# Reshaping a nanobody against a RelE/StbE toxin

A tyrosine on a helix of the target lay at the heart of the binding site, where residues from two loops of the starting nanobody met it. The target was a bacterial addiction module toxin of the RelE/StbE family. Every structure and binding effect described here was computed, not measured.

Target sequence: MRRIKVRKSFEKDLKRIKKSGKFDLDKLYKVISKLANGDSLDEKYKDHKLKGNYEGYRECHISPDWLLIYEINDNELVLILNRTGSHSDLF

Starting nanobody: QLQLVESGGGLVQAGGSMRLSCAASGSSNILYEGWHRQAPGKQRELVAAIGSGSASYDDSVKGRFTISRDNTKNTVYLQMNSLKVEDTAVYYCARLVPRPGSLELYWGQGTQVTVSS

Computed backbone of the complex, before any changes:
Amino acid sequence: MRRIKVRKSFEKDLKRIKKSGKFDLDKLYKVISKLANGDSLDEKYKDHKLKGNYEGYRECHISPDWLLIYEINDNELVLILNRTGSHSDLF
Amino acid sequence: QLQLVESGGGLVQAGGSMRLSCAASGSSNILYEGWHRQAPGKQRELVAAIGSGSASYDDSVKGRFTISRDNTKNTVYLQMNSLKVEDTAVYYCARLVPRPGSLELYWGQGTQVTVSS
Repeated sequence: MRRIKVRKSFEKDLKRIKKSGKFDLDKLYKVISKLANGDSLDEKYKDHKLKGNYEGYRECHISPDWLLIYEINDNELVLILNRTGSHSDLF
Repeated sequence: QLQLVESGGGLVQAGGSMRLSCAASGSSNILYEGWHRQAPGKQRELVAAIGSGSASYDDSVKGRFTISRDNTKNTVYLQMNSLKVEDTAVYYCARLVPRPGSLELYWGQGTQVTVSS
């Protein structure tokens, strides 16, 4: 079981997503709960490690064009939420 | 501090029904509520969730289980119908609550559900 920390960048992304009204936030919160609980994500979420400038981060797909970028620190049992949004918004 | 207390578990015959309750002490802005279960030797799995818009269910319980919320009682329910032996597990309720710079996932203590054939 991991505690959940959020970066300010995630808070800003979430505000943007809420304003758009196009995203089902229940899907995001479901994935966050799974990650905090240590559940494995199904293959449809395409969960994987990022490389290069994003070394140490992970990415999964809440839905086809909706990404969650996060970090796991299992030594301290912490899930850190970094970014969320479309590929074009994040990259 | 928010506390979650599950109740309603017990022994039931296959094909029977049971209703679980998860009462919360304390007021909070709730982002997500769900029921999870853990069968012996298995990982804990999400069974049903309810958010601001709608409920969702694991495929193994669709059509048999219903999650609902009574905001006046700060309580979430899981109505379980047509119970099967494979539904035997400890059932946990969970709430995801916003906090400054974080989110908190609160869990109840769990309630045992045993389905006998």

Numbering is sequential along each chain and follows no antibody scheme.

At the start, binder Leu31 and Tyr32 in CDR1 and Leu96 in CDR3 packed against that residue, target Tyr29. The CDR2 backbone hydrogen-bonded to target Asp26, while CDR3 paired, backbone to backbone, with a target strand at Ile4 and Val6. Each round began from the running best.

## Round 1: Position 51

Introducing lysine in place of binder Gly51 brought a decline in predicted binding. This CDR2 glycine had only grazed target Asp26. Lysine might have paired with that acid, but the variant could not be placed on the target with confidence, perhaps because a long side chain had no room. The starting design remained the running best.

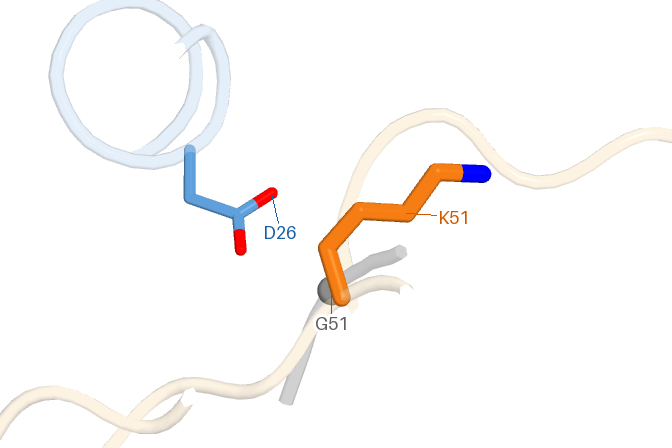
Lysine (orange) in place of binder Gly51 (gray), with target Asp26 (blue). Throughout, dashed lines are the polar contacts of just the one model drawn; the discussion ignores those that don't recur across predictions.

## Round 2: Positions 32, 102 and 103

When arginine in place of binder Tyr32, isoleucine in place of Ser102 and lysine in place of Leu103 were modeled, the complex was greatly destabilized. Tyr32 had rested against target Tyr29, Lys30 and Ser33, Leu103 against target Ile4 and Ile32, and Ser102 had skimmed the strand. No reliable pose emerged. Burying charges at two packing positions may have been costly, though the mutations were not separated.

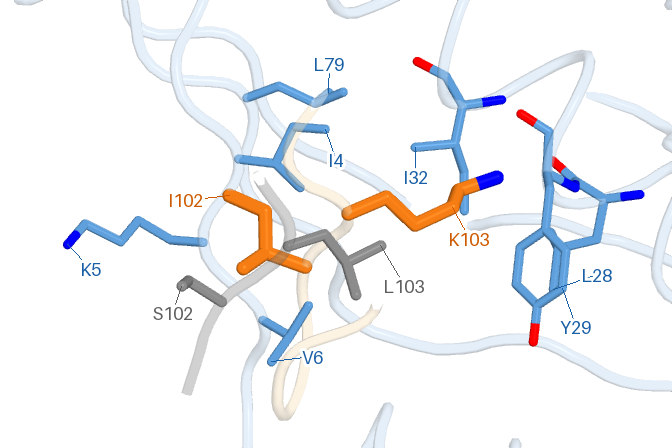
Binder Lys103 and Ile102, laid onto the earlier pose near target Ile4, Lys5, Val6 and Ile32.

## Round 3: Position 101

In this binder, tyrosine in place of Gly101 left predicted binding about the same. The CDR3 residue kept its backbone hydrogen bond with target Val6 and added packing against target Lys8 and Glu11, while binder Ser102 bonded to the backbone of target Ile4. The extra contacts brought no evident benefit, and glycine stayed.

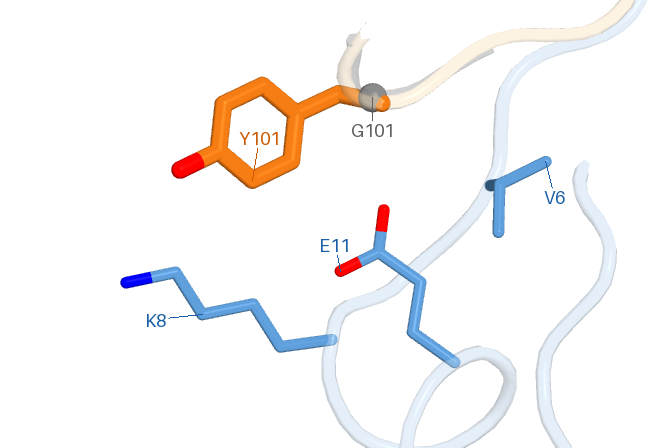
Tyrosine in place of binder Gly101, with target Val6, Lys8 and Glu11.

## Round 4: Position 96

The next entry, lysine in place of binder Leu96, was a large predicted regression from the running best. Leucine had offered a nonpolar surface to target Tyr29, and with lysine no dependable complex appeared. A charged tip probably fitted poorly where packing would strip away its water.

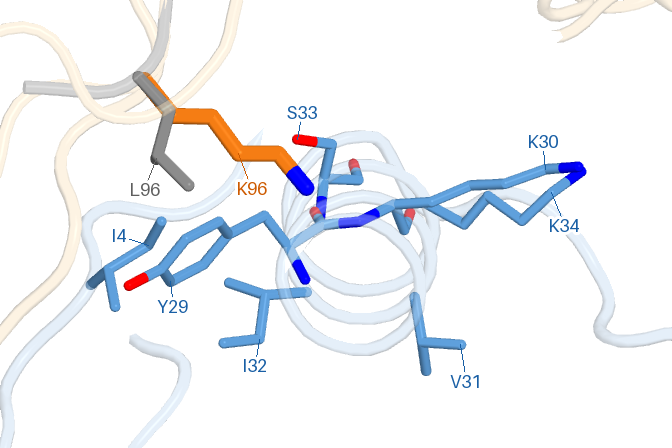
Binder Lys96, laid onto the earlier pose near target Tyr29, Ile32 and Ser33.

## Round 5: Positions 51, 54 and 103

Carrying isoleucine in place of Gly51, tyrosine in place of Ser54 and isoleucine in place of Leu103, the binder was severely impaired in predicted binding. Both small CDR2 residues had brushed target Asp26, and Leu103 had both bonded to and packed against target Ile4. The variant found no convincing position. Bulk in CDR2 or altered branching in CDR3 could have been responsible.

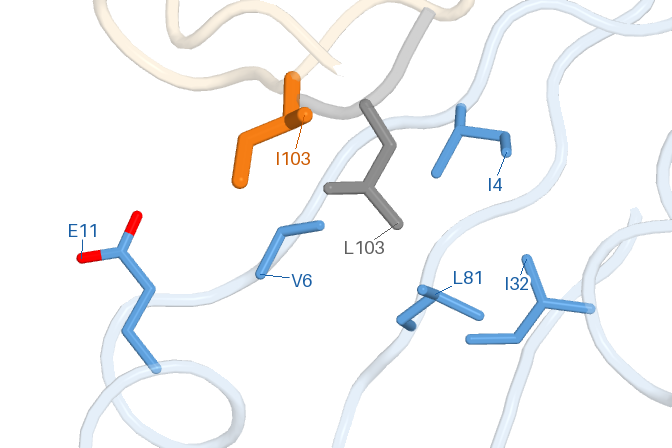
Isoleucine in place of binder Leu103, with target Ile4, Val6 and Ile32.

## Round 6: Position 51

With tyrosine in place of Gly51, the binder was predicted to grip the target far worse. Glycine's faint contact with target Asp26 gave way to an uncertain pose. Since a neutral ring and a charged chain had each hurt on their own, size seemed a likelier cause than charge.

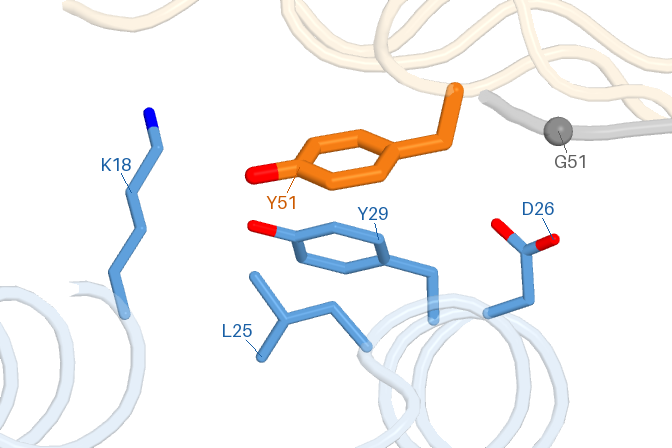
Tyrosine in place of binder Gly51, with target Leu25, Asp26 and Tyr29.

## Round 7: Position 96

Introducing tryptophan in place of binder Leu96 produced a steep decline in predicted binding. Where leucine had leaned on target Tyr29, tryptophan yielded no trustworthy arrangement. Hydrophobicity alone was apparently insufficient, and the double ring may have overfilled the space.

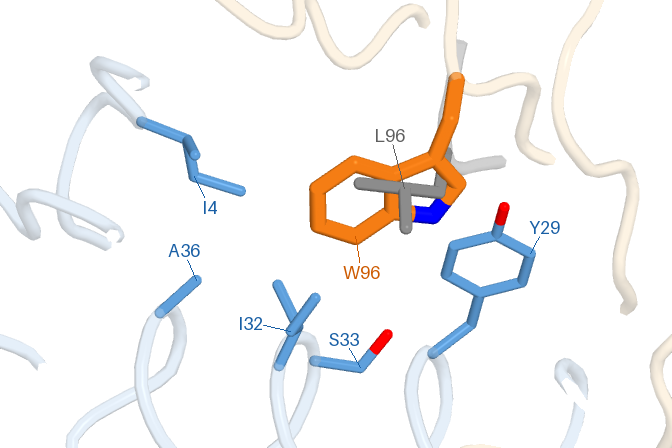
Tryptophan in place of binder Leu96, with target Tyr29, Ile32 and Ser33.

## Round 8: Positions 51, 53 and 102

When arginine in place of binder Gly51, phenylalanine in place of Gly53 and threonine in place of Ser102 were modeled, the complex was strongly destabilized. Gly53 had hydrogen-bonded to target Asp26 through its backbone, while the other two had made only light contact. The new pose was unreliable. Crowding in CDR2 would fit, as would the loss of glycine's backbone freedom, but neither was isolated.

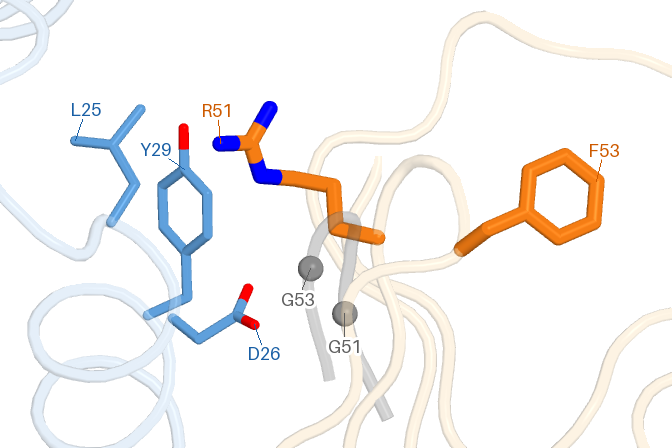
Binder Arg51 and Phe53 in place of glycines, with target Leu25, Asp26 and Tyr29.

## Round 9: Positions 29, 32 and 55

In this binder, aspartate in place of Asn29, phenylalanine in place of Tyr32 and proline in place of Ala55 boosted predicted binding. Without its hydroxyl, the CDR1 ring still lay against target Tyr29 and Lys30, but exchanged target Ser33 for Asp26. Binder positions 29 and 55 made no lasting contact before or after, although proline can stiffen a loop. The credit could not be divided, and all three mutations entered the running best.

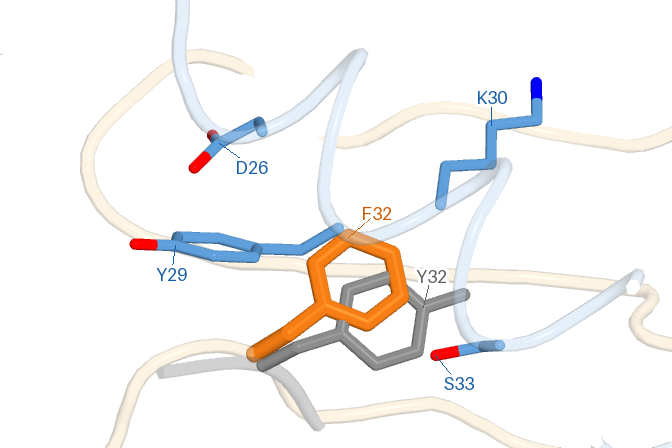
Phenylalanine in place of binder Tyr32, with target Asp26, Tyr29, Lys30 and Ser33.

## Round 10: Positions 52, 96 and 103

This entry, glycine in place of binder Ser52, isoleucine in place of Leu96 and histidine in place of Leu103, was a major predicted regression. Ser52 had held target Asp26 by both backbone and side chain, and the leucines had covered target Tyr29, Ile4 and Ile32. With polar and nonpolar contacts altered together, no credible pose remained, and no single cause could be named.

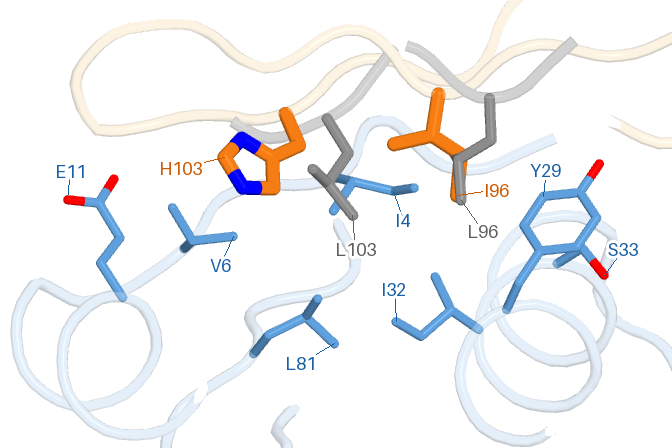
Binder His103 and Ile96 in place of leucines, with target Ile4, Tyr29 and Ile32.

## Round 11: Positions 51, 52 and 54

Carrying serine in place of Gly51 and asparagine in place of both Ser52 and Ser54, the binder was impaired in predicted binding. It shifted on the target: Ser51 grazed target Leu25, neither asparagine held a contact, and binder positions 52 and 53 lost their hydrogen bonds to target Asp26. Binder His36 and Leu46 reached target Tyr29 as binder Leu31 left it, which apparently did not compensate.

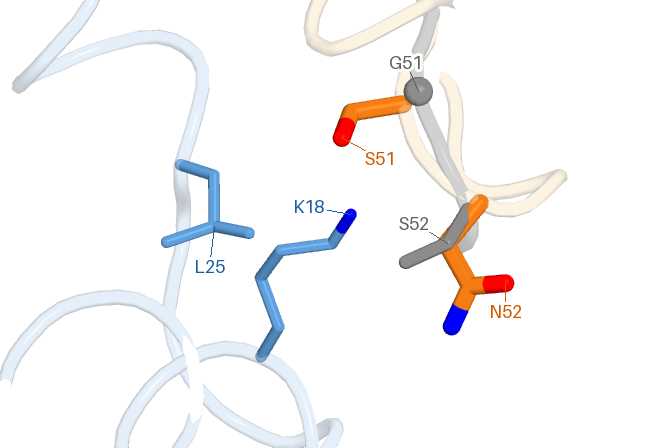
Binder Asn52 and Ser51 with target Lys18 and Leu25, the old binder laid onto the new pose.

## Round 12: Position 52

With histidine in place of Ser52, the binder was predicted to grip the target better. The backbone hydrogen bond to target Asp26 survived, while the one from the serine side chain disappeared. These contacts did not explain the gain. His52 joined the running best.

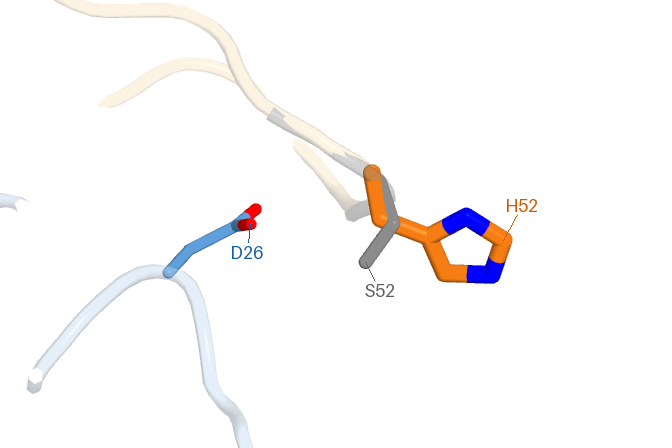
Histidine in place of binder Ser52, with target Asp26.

## Round 13: Positions 32, 102 and 103

Introducing alanine in place of binder Phe32, glutamate in place of Ser102 and valine in place of Leu103 gave a decline in predicted binding. Ala32 retained only target Tyr29, and the pose moved, bringing CDR1 to target Leu14 and Lys18. Glu102 skimmed the strand as serine had. Val103 made a backbone bond with target Ile4, but packed against target Val6 instead of Ile4 and Ile32, possibly for want of reach. The set was dropped.

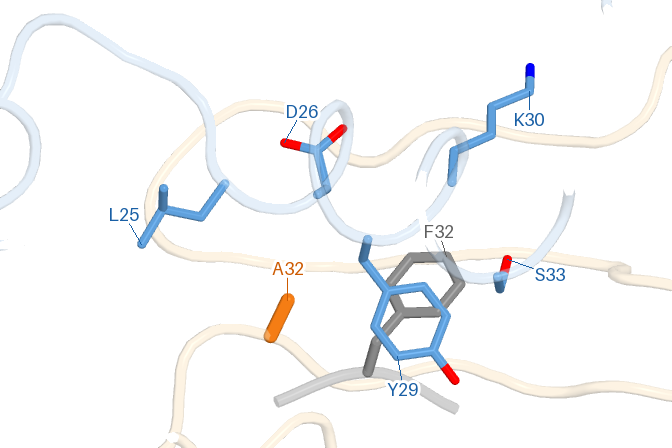
Alanine in place of binder Phe32, with target Asp26, Tyr29 and Lys30.

## Round 14: Positions 32, 96 and 101

When threonine in place of binder Phe32, isoleucine in place of Leu96 and serine in place of Gly101 were modeled, the complex was badly destabilized. Phe32 and Leu96 had both touched target Tyr29, and Gly101 had paired with target Val6. The variant could not be positioned reliably. Threonine and isoleucine branch next to the backbone, which may have fitted poorly around the tyrosine, though serine could also have contributed.

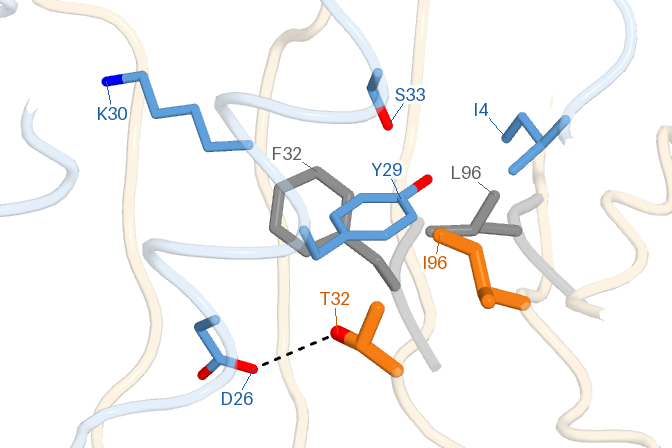
Binder Thr32 and Ile96 in place of phenylalanine and leucine, with target Asp26, Tyr29 and Lys30.

## Round 15: Position 32

In this binder, alanine in place of Phe32 boosted predicted binding. The pose moved as in round 13. Binder Asp29 formed a salt bridge with target Lys18, and binder Leu31 left target Tyr29 for Leu14 and Lys18. Binder His52 released target Asp26, and binder Arg44 released target Met1.

Removing the ring probably let CDR1 settle into a better seat, and Ala32 was carried forward. The comparison also traced the decline in round 13 to Glu102, Val103 or both.

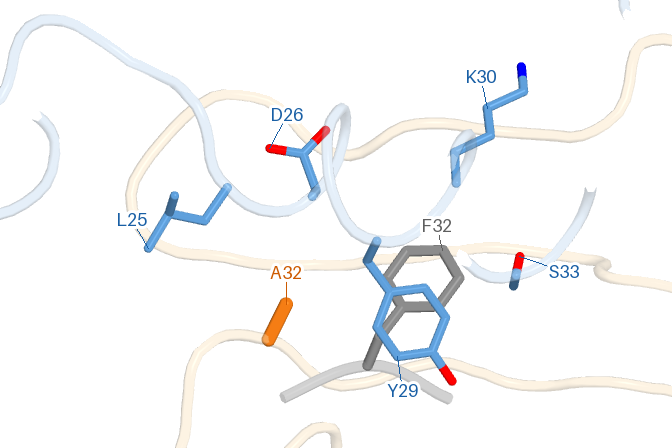
Alanine in place of binder Phe32, with target Leu25, Asp26 and Tyr29.

## Round 16: Position 96

The entry with threonine in place of binder Leu96 was a large predicted regression from the running best. Leucine's packing against target Tyr29 gave way to no well-defined complex. Smaller, larger and charged replacements had now each done harm alone, suggesting a need for both leucine's shape and its nonpolar surface.

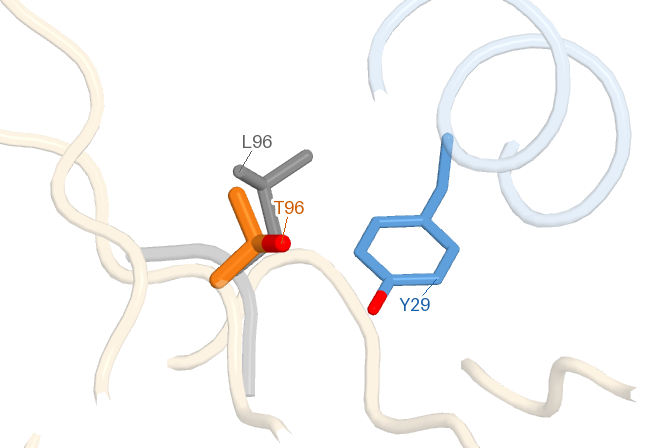
Threonine in place of binder Leu96, with target Tyr29.

## Round 17: Positions 31, 51 and 102

Carrying phenylalanine in place of Leu31, serine in place of Gly51 and threonine in place of Ser102, the binder was greatly impaired in predicted binding. Phe31 reached target Leu28 and Tyr29 but left Lys18. Ser51 packed against target Leu25 and Asp26, and both new hydroxyl-bearing residues bonded to target backbone. However, binder Asp29 lost its salt bridge, and binder His36 and Ala49 lost packing against target Tyr29 and Asp26, respectively. Those losses may have outweighed the additions.

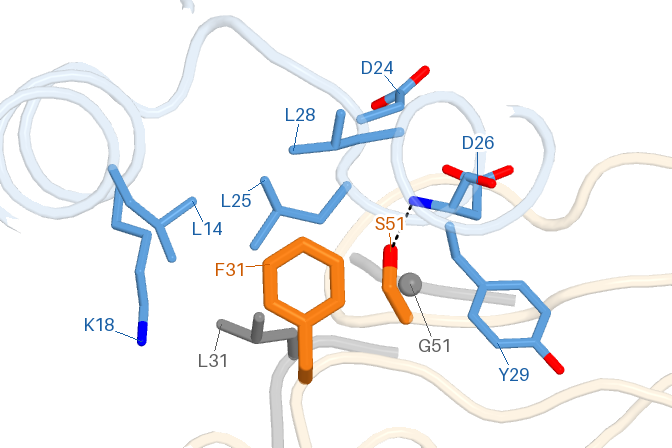
Binder Phe31 and Ser51 in place of leucine and glycine, with target Lys18, Leu25, Asp26 and Tyr29.

## Round 18: Positions 33, 51 and 105

With methionine in place of Glu33, alanine in place of Gly51 and isoleucine in place of Leu105, the binder was predicted to grip the target better. Ala51 nestled against target Leu25 and Asp26, suggesting that a methyl group fitted where larger groups had not. Met33 in CDR1, like glutamate, only grazed target Tyr29. Ile105 in CDR3 kept target Met1 but gave up Tyr29.

Elsewhere, binder Leu96 gained target Ile32, binder Leu46 gained target Ser33, and binder Trp107 lost target Met1. All three mutations were kept, their separate shares unknown.

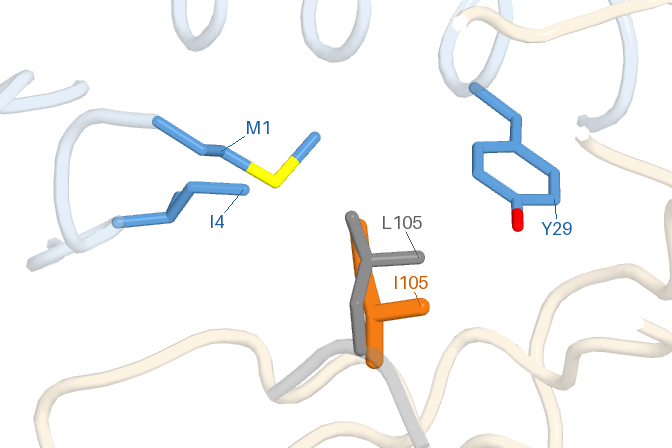
Isoleucine in place of binder Leu105, with target Met1, Ile4 and Tyr29.

## Round 19: Positions 55, 101 and 103

Introducing asparagine in place of binder Pro55, methionine in place of Gly101 and valine in place of Leu103 brought a decline in predicted binding. Asn55 stayed at the fringe of target Asp26. Met101 kept its backbone bonds and added packing against target Arg7 and Lys8, and binder Ser54 and Ser102 gained hydrogen bonds. But Val103 lost both its bond and its packing with target Ile4, and binder Leu96 lost target Ile32. A loosened CDR3 was a plausible cause, and the set was dropped.

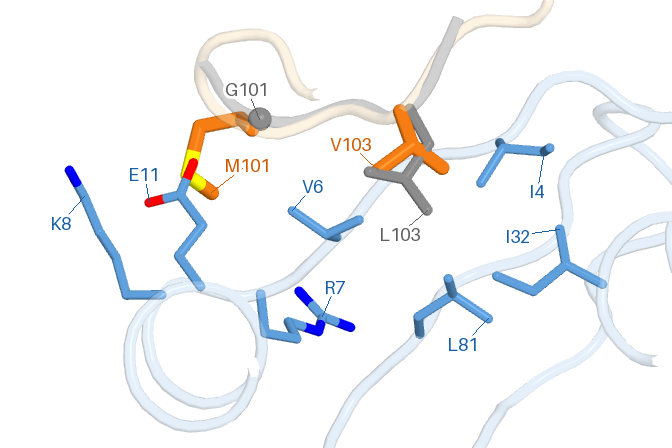
Binder Met101 and Val103 in place of glycine and leucine, with target Ile4, Val6, Arg7 and Lys8.

## The resulting design

The overall best came from round 18 and carried Asp29, Ala32, Met33, Ala51, His52, Pro55 and Ile105. It was predicted to bind far better than the start, with a confidently modeled interface.

Final nanobody: QLQLVESGGGLVQAGGSMRLSCAASGSSDILAMGWHRQAPGKQRELVAAIAHGSPSYDDSVKGRFTISRDNTKNTVYLQMNSLKVEDTAVYYCARLVPRPGSLEIYWGQGTQVTVSS

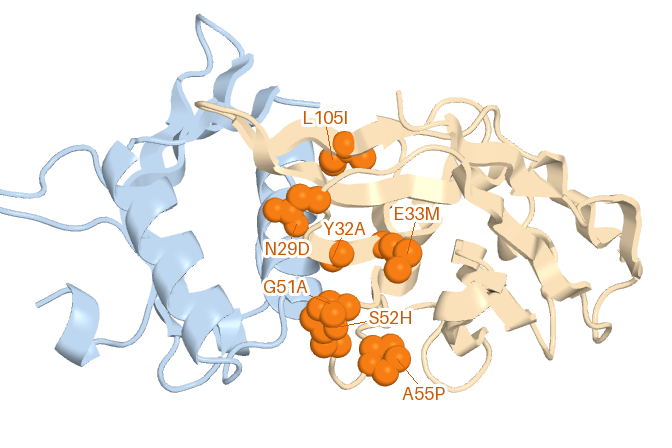
The final complex, with the target pale blue, the binder pale orange and side chains changed from the start as orange spheres.

## What this target wanted

The predictions favored close packing around target Tyr29, supplied by binder Ala32, Ala49 and Leu96 and by framework Leu46 and His36, the histidine also hydrogen-bonding to it. Along the target strand, they favored backbone pairing by binder Gly101 and Leu103, with the leucine against target Ile4 and Val6. Every variant that replaced Leu96 or Leu103 fared worse, although Leu103 was never changed alone.

In CDR1, alanine was preferred to phenylalanine at position 32, in a pose that set Leu31 against target Leu14, Lys18 and Leu25 and paired acidic Asp29 with target Lys18. In CDR2, position 51 did best with glycine or alanine, and Ser56 supplied hydrogen bonds to target Asp26. Binder Asp58 formed a further salt bridge with target Lys34.

The predictions argued against bulk at binder position 51, against replacing Leu96 or Leu103, and against adding contacts at the expense of established packing or the salt bridge to target Lys18.